Substitutions in a minibinder against Zobellia gluconokinase

The target is gluconokinase from Zobellia.

Target sequence: MERKDKFIVILVGVCGSGKSVVGEKVAQKLNIPFYDADAVFSEQLISDKQNTNAESSTWLPAITALIKEEFLKNGCVVSCSILKKEQRLQLAQDLDLPIDWVFMKGTYDEINQRLDKGLSQHQTESSLESDFQLLEIPKRALTVDISYSEQEMVDTILKYLARKYG

Starting binder sequence: SEEDDEELKELLTKLMIYMLRQYQKMRREFRKKHKENDEDEEELEEEEEKFLKEFQKKHKEIMKEFREILKERRRQ

All structures and binding changes here are computed predictions, not measurements.

1. What happens when the binder's first helix takes p.Arg21Tyr and p.Arg27Ile? Prediction: The variant ranks lower than the parent sequence, meaning the best design so far, and is set aside. Binder Arg21 forms salt bridges with target Glu69 and Glu70 and a hydrogen bond to target Tyr35, while binder Arg27 pairs with target Glu24. The variant cannot be placed reliably on the target. Losing positive charge opposite these acids is a plausible cause, though the two substitutions are not tested separately.

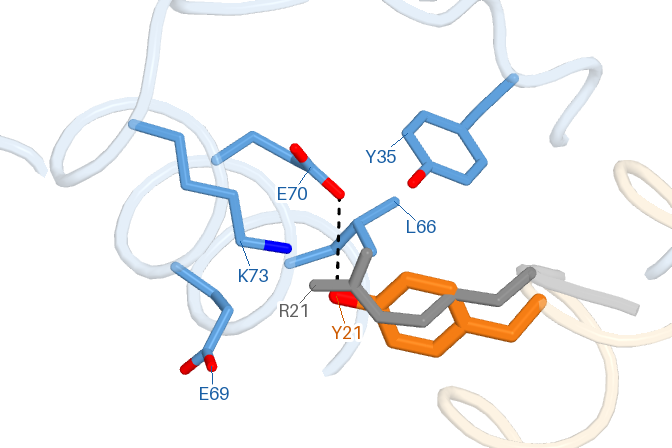
Binder p.Arg21Tyr, with the old side chain in gray, the new one in orange, and target Tyr35, Leu66, Glu69, Glu70 and Lys73 in blue. Each close-up shows one of several predicted models, with close polar atoms joined by dashes; some don't hold up in repeat predictions, and the text doesn't count them.

2. How does p.Met63Val, in the second helix, fare? Prediction: It ranks about level with the parent sequence, which is retained. Binder Met63 only grazes target Gln44, whereas the shorter, branched valine rests against it. That small extra contact with a polar side chain appears to be worth little.

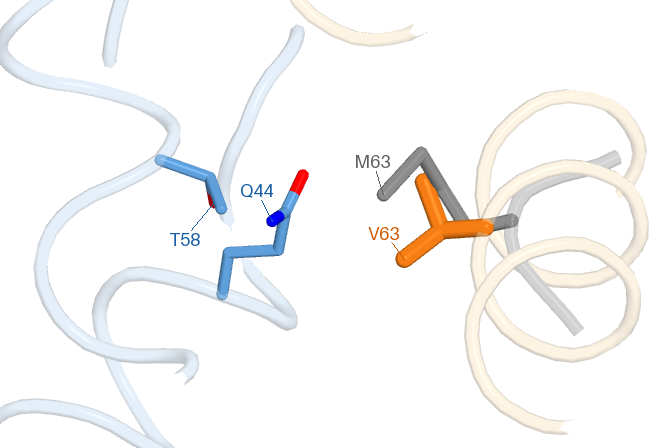
Binder p.Met63Val with target Gln44 and Thr58.

3. What does p.Gln24Arg do in the first helix? Prediction: It is expected to help, and the variant becomes the parent sequence. Binder Gln24 lies against target Tyr35, and arginine keeps that contact while also reaching target Pro33. No salt bridge appears, so the benefit may come from the longer side chain covering more of these two rings.

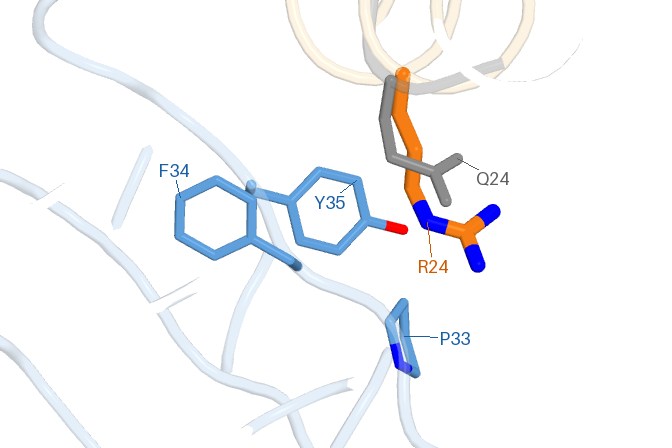
Binder p.Gln24Arg beside target Pro33, Phe34 and Tyr35.

4. What follows from p.Arg67Ile, late in the second helix? Prediction: Modelled binding is essentially unchanged, and Arg67 stays. Neither side chain makes lasting contact with the target, which probably explains why trading a charge for a hydrocarbon matters so little here.

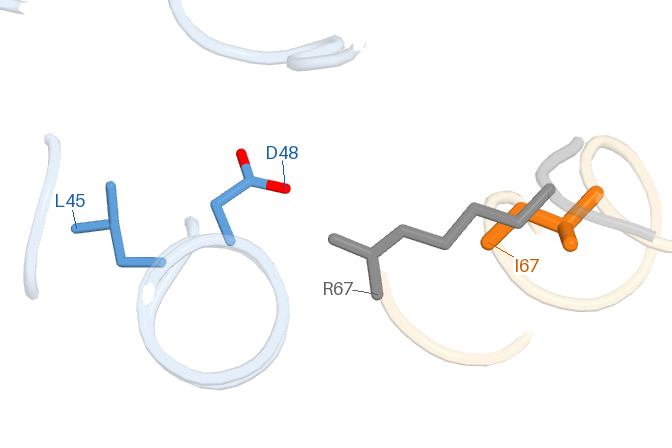
Binder p.Arg67Ile with target Leu45 and Asp48.

5. How does the second helix respond to p.His59Asp? Prediction: The rank is about the same, so the parent sequence stands. Binder His59 sits against target Phe41, while the smaller aspartate only brushes target Val40 and Gln44. Binder Leu52 and Gln56 lose hold of target Ala39, but binder Leu20 gains target Ile63, and binder Arg31 forms a salt bridge with target Glu24. These shifts may offset one another.

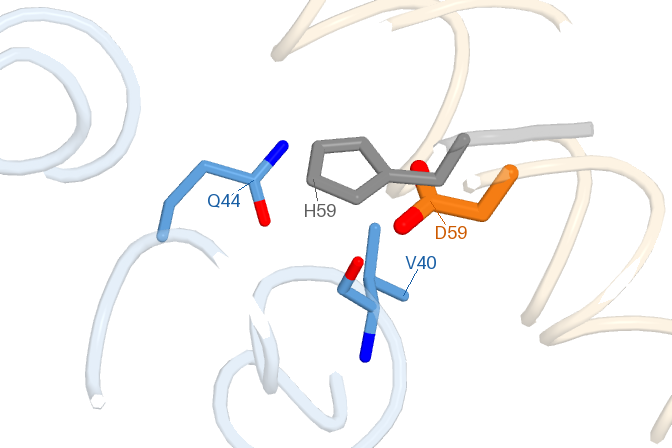
Binder p.His59Asp near target Val40 and Gln44, with the old binder overlaid on the new pose.

6. What comes of combining p.Arg21His, p.Arg24Phe and p.Gln56Glu across both helices? Prediction: The result is a large predicted loss, and none is kept. In the parent sequence, Arg21 pairs with target Glu69 and Glu70, Arg24 covers target Pro33 and Tyr35, and Gln56 hydrogen-bonds to the backbone of target Ala39. No dependable pose emerges for the variant. Histidine is shorter than arginine and mostly neutral, phenylalanine is more rigid, and glutamate lacks glutamine's hydrogen-bond donor, so any of the three could contribute.

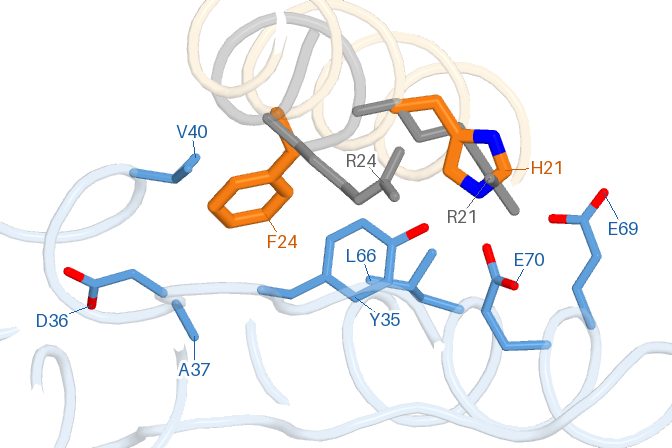
Binder p.Arg21His and p.Arg24Phe among target residues including Tyr35, Leu66, Glu69 and Glu70.

7. How do p.Leu12Arg and p.Ile17Val fare together in the first helix? Prediction: The pair is predicted to boost binding, and both are carried forward. Binder Arg12 keeps leucine's contact with target Thr58 and adds a salt bridge to target Glu55. The smaller binder Val17 still meets target Ala62 and Leu66 but no longer Ala65. Elsewhere, binder Arg31 replaces Arg27 as the partner of target Glu24, and binder Thr13 and Leu52 lose some packing. The new charge pair is an attractive explanation, but neither substitution is isolated.

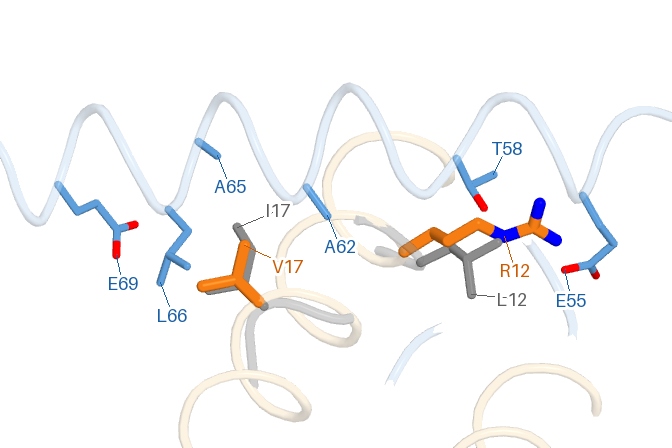
Binder p.Leu12Arg and p.Ile17Val with target Glu55, Thr58, Ala62, Ala65, Leu66 and Glu69.

8. What is the effect of p.Arg21Ile with p.Arg24Val? Prediction: Computed binding is far weaker, and both arginines stay. Binder Ile21 has no lasting target contact, giving up the salt bridges to target Glu69 and Glu70, the hydrogen bond to Tyr35 and the packing on Leu66. Binder Val24 still touches target Tyr35 but falls short of Pro33. Short, nonpolar side chains seem unable to replace the reach and polar contacts of this pair, even though binder Leu20 picks up target Tyr35 and binder Arg27 regains target Glu24.

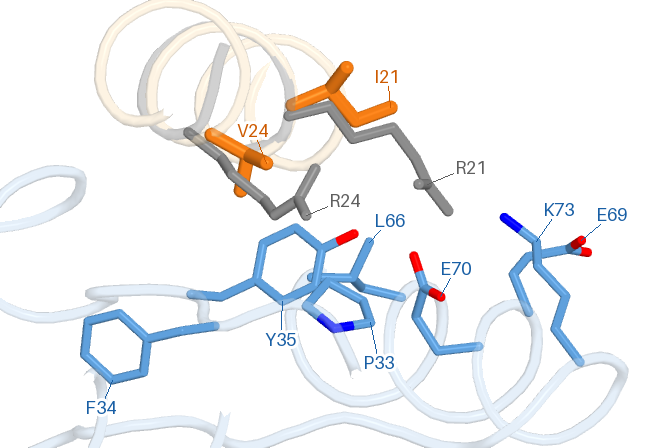
Binder p.Arg21Ile and p.Arg24Val facing target residues including Pro33, Tyr35, Glu69 and Glu70.

9. Where does p.Tyr23Gln, in the first helix, leave the design? Prediction: It ranks lower, so tyrosine is retained. Binder Tyr23 spans target Asp36, Ala39 and Val40, whereas glutamine reaches only Val40. A broad aromatic ring probably covers this patch better than a narrow, flexible amide. The salt bridge from binder Arg27 to target Glu24 returns but does not make up the difference.

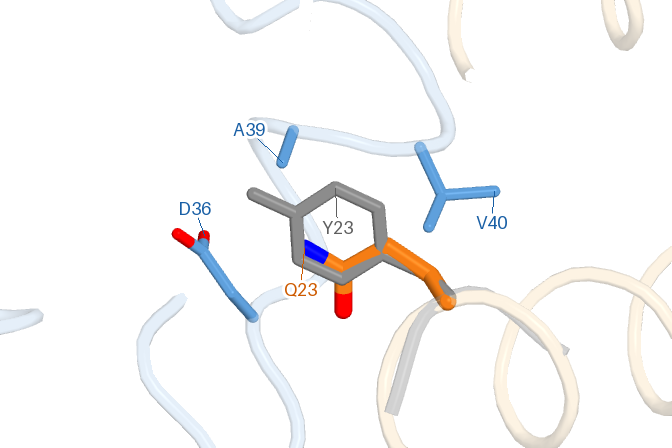
Binder p.Tyr23Gln beside target Asp36, Ala39 and Val40.

10. What do p.Leu20Arg, p.Arg21Asn and p.Arg27Asn do together? Prediction: They are expected to hurt badly, and all are dropped. Binder Leu20 nestles among target Ala37, Val40, Phe41 and Leu66, binder Arg21 holds its salt bridges, and binder Arg27 only skims target Glu24. The variant's placement is too uncertain to assign contacts. It brings a charge to a hydrophobic patch and removes one from an acidic patch, and either could be costly.

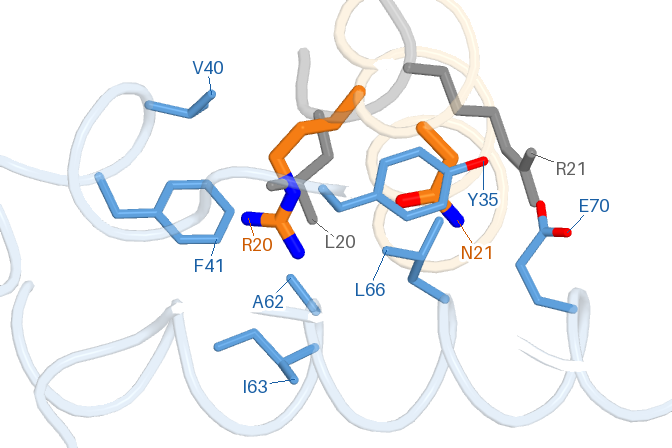
Binder p.Leu20Arg and p.Arg21Asn overlaid on the earlier pose, near target Tyr35, Val40, Phe41, Leu66 and Glu70.

11. What does p.Leu20Arg do alone? Prediction: The variant ranks far lower, and Leu20 stays. Again there is no reliable pose, so this substitution is enough to disrupt the modelled interface, even with binder Arg21 present. The nonpolar surface around target Val40, Phe41 and Leu66 suits leucine and probably offers little to repay the cost of stripping water from a larger, charged side chain.

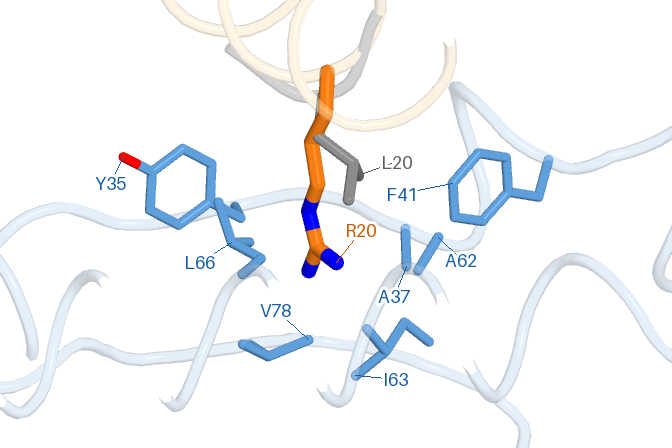
Binder p.Leu20Arg overlaid on the earlier pose, among target residues including Ala37, Phe41, Ile63 and Leu66.

12. How do p.Arg27Lys in the first helix and p.Asp40Ser in the loop fare? Prediction: Expected binding hardly moves, and neither is adopted. Binder Arg27 has only a marginal contact with target Glu24, and lysine makes no lasting one. Binder position 40 has no regular target partner with either residue. Both sites seem peripheral in this parent sequence, and binder Arg31 loses its packing on target Glu24 at no evident cost.

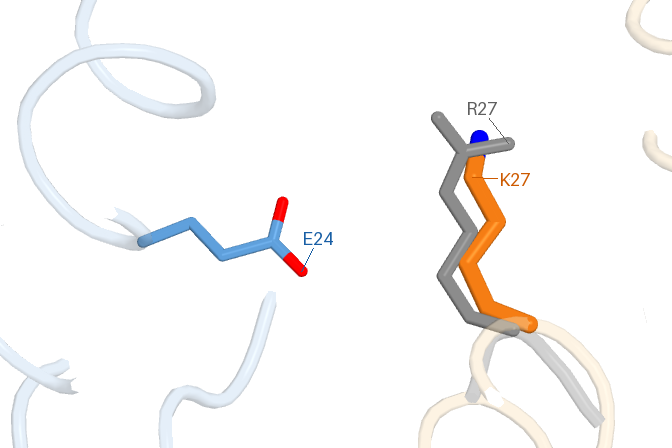
Binder p.Arg27Lys with target Glu24.

13. What results from p.Arg12Ile, p.Val17Ile and p.Leu20Gln along the first helix? Prediction: The set is predicted to diminish binding sharply and is discarded. No trustworthy pose shows the new contacts. Isoleucine at binder position 12 cannot form the salt bridge to target Glu55, while at 17 it restores a residue that earlier designs accommodate. Binder Gln20 brings a polar amide to leucine's hydrophobic site. It is a likely culprit, given trial 11, but is not tested alone.

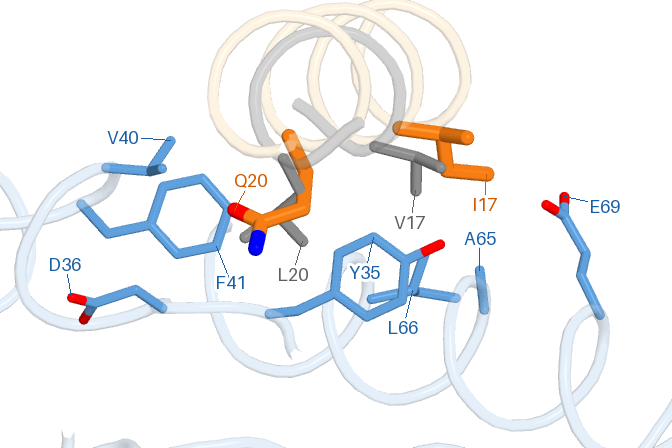
Binder p.Leu20Gln and p.Val17Ile with target residues including Val40, Phe41, Ala65 and Leu66.

14. What happens with p.Lys60Asn, p.Lys64Arg and p.Leu70Ile in the second helix? Prediction: There is a predicted gain, and all three enter the parent sequence. None of the replaced residues has a lasting target contact going into this trial. Binder Asn60 now rests on target Glu43 and hydrogen-bonds to target Gln44, binder Arg64 forms a salt bridge with that same glutamate, and binder Ile70 stays unengaged. The new polar contacts may explain the gain, although credit cannot be divided and other contacts shift too: binder Leu52 regains target Ala39, for example, while binder Leu20 loses target Leu66.

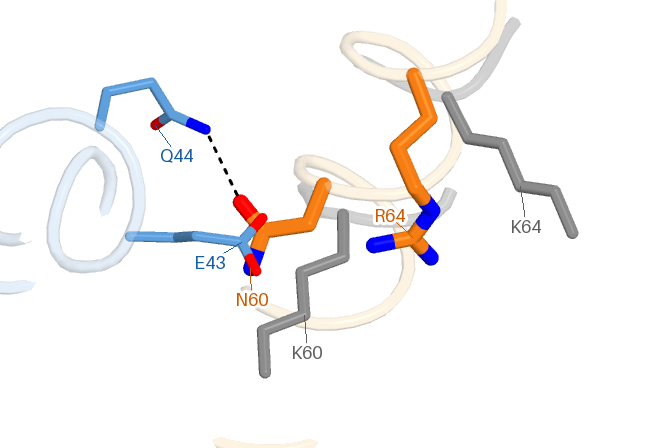
Binder p.Lys60Asn and p.Lys64Arg near target Glu43 and Gln44, with the old binder overlaid on the new pose.

15. What does p.Ile69Leu do near the end of the second helix? Prediction: The two designs rank about equally, and Ile69 remains. The residues are hydrophobic isomers, and neither engages the target consistently, so the interface presumably has little to distinguish them by.

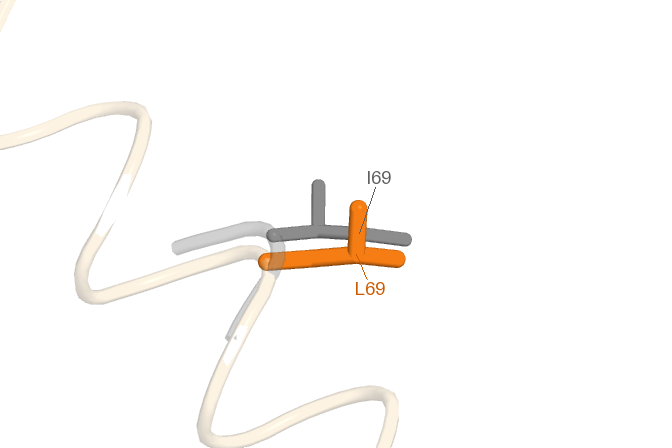
Binder p.Ile69Leu, with no target residue close enough to draw.

16. How does the design respond to p.Phe30Leu and p.His59Phe, one in each helix? Prediction: Modelled binding is stronger, and both are kept. Binder position 30 has no lasting target contact before or after. Binder His59 touches target Val40 and Phe41 and hydrogen-bonds to Gln44, whereas phenylalanine packs against all of them. That hydrogen bond disappears, as does the salt bridge from binder Arg64 to target Glu43. A nonpolar ring may suit this patch well enough to outweigh both losses. Still, the substitutions arrive together, and the tolerance of aspartate in trial 5 suggests that a ring is not essential.

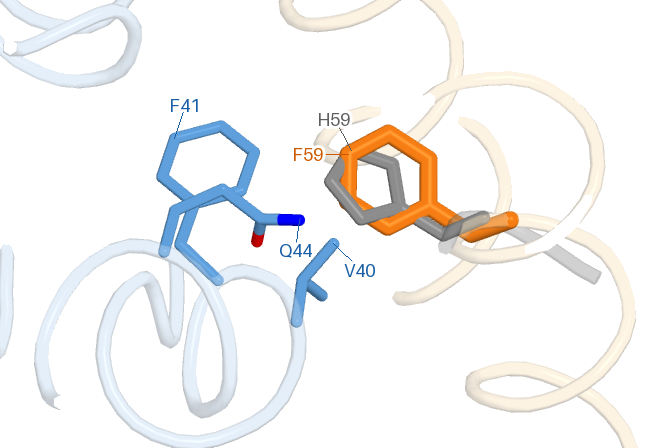
Binder p.His59Phe against target Val40, Phe41 and Gln44.

17. What is the effect of p.Tyr23His, p.Gln56Tyr and p.Met63Val? Prediction: The variant ranks lower, and the parent sequence stands. Binder His23 keeps target Val40 but loses Ala39, much as glutamine does in trial 9. Binder Tyr56 trades glutamine's hydrogen bonds to target Ser42 and the Ala39 backbone for packing and a backbone hydrogen bond at Val40. Binder Val63, neutral in trial 2, lacks the contact that methionine now makes with target Thr58. Nearby packing also rearranges, so the loss cannot be pinned on one substitution.

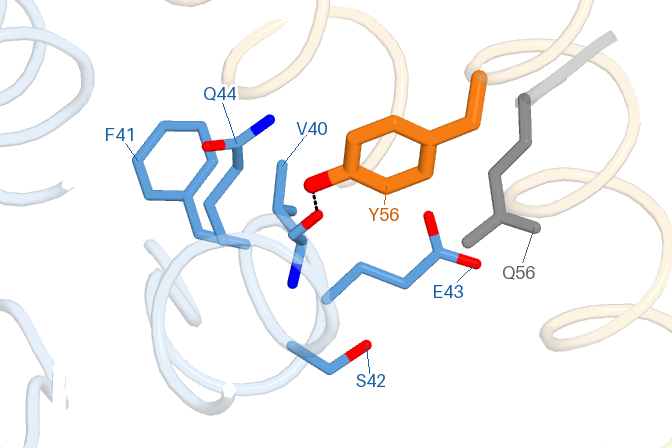
Binder p.Gln56Tyr near target Val40, Phe41, Ser42, Glu43 and Gln44, with the old binder overlaid on the new pose.

The best design overall comes from trial 16. It ranks far higher than the start and has a confidently predicted interface. It carries p.Leu12Arg, p.Ile17Val, p.Gln24Arg, p.Phe30Leu, p.His59Phe, p.Lys60Asn, p.Lys64Arg and p.Leu70Ile.

Final binder sequence: SEEDDEELKELRTKLMVYMLRQYRKMRRELRKKHKENDEDEEELEEEEEKFLKEFQKKFNEIMREFREIIKERRRQ

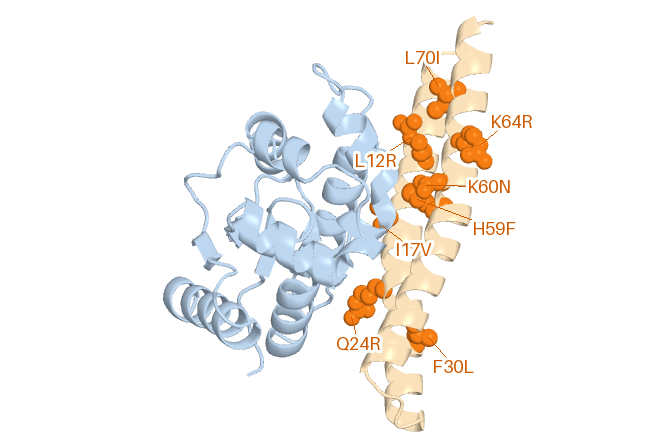
The final complex, with the target in pale blue, the binder in pale orange and side chains that differ from the start as orange spheres.

Against this target, the predictions favor a hydrophobic center built around target Val40 and Phe41. Binder Met16, Leu20, Phe55 and Phe59 cover that patch, the broad ring of binder Tyr23 extends over target Ala39, and binder Val17 meets target Ala62 and Leu66.

Around the center, they favor long, basic side chains on the first helix: Arg21 for target Tyr35, Glu69 and Glu70, and Arg24 for target Pro33 and Tyr35. On the second helix they favor amides, with Gln56 bonding to target Ala39 and Ser42, and Asn60 to target Gln44. Support for those amides comes only from combined substitutions. The same holds for binder Arg12 and Arg64, whose salt bridges are absent from the final interface.

The predictions argue against a charged or polar residue at binder position 20, a smaller side chain at 23, and replacing Arg21, since every combination that removes it ranks lower. Substitutions at positions without lasting target contacts, such as binder 67 and 69, are expected to offer little.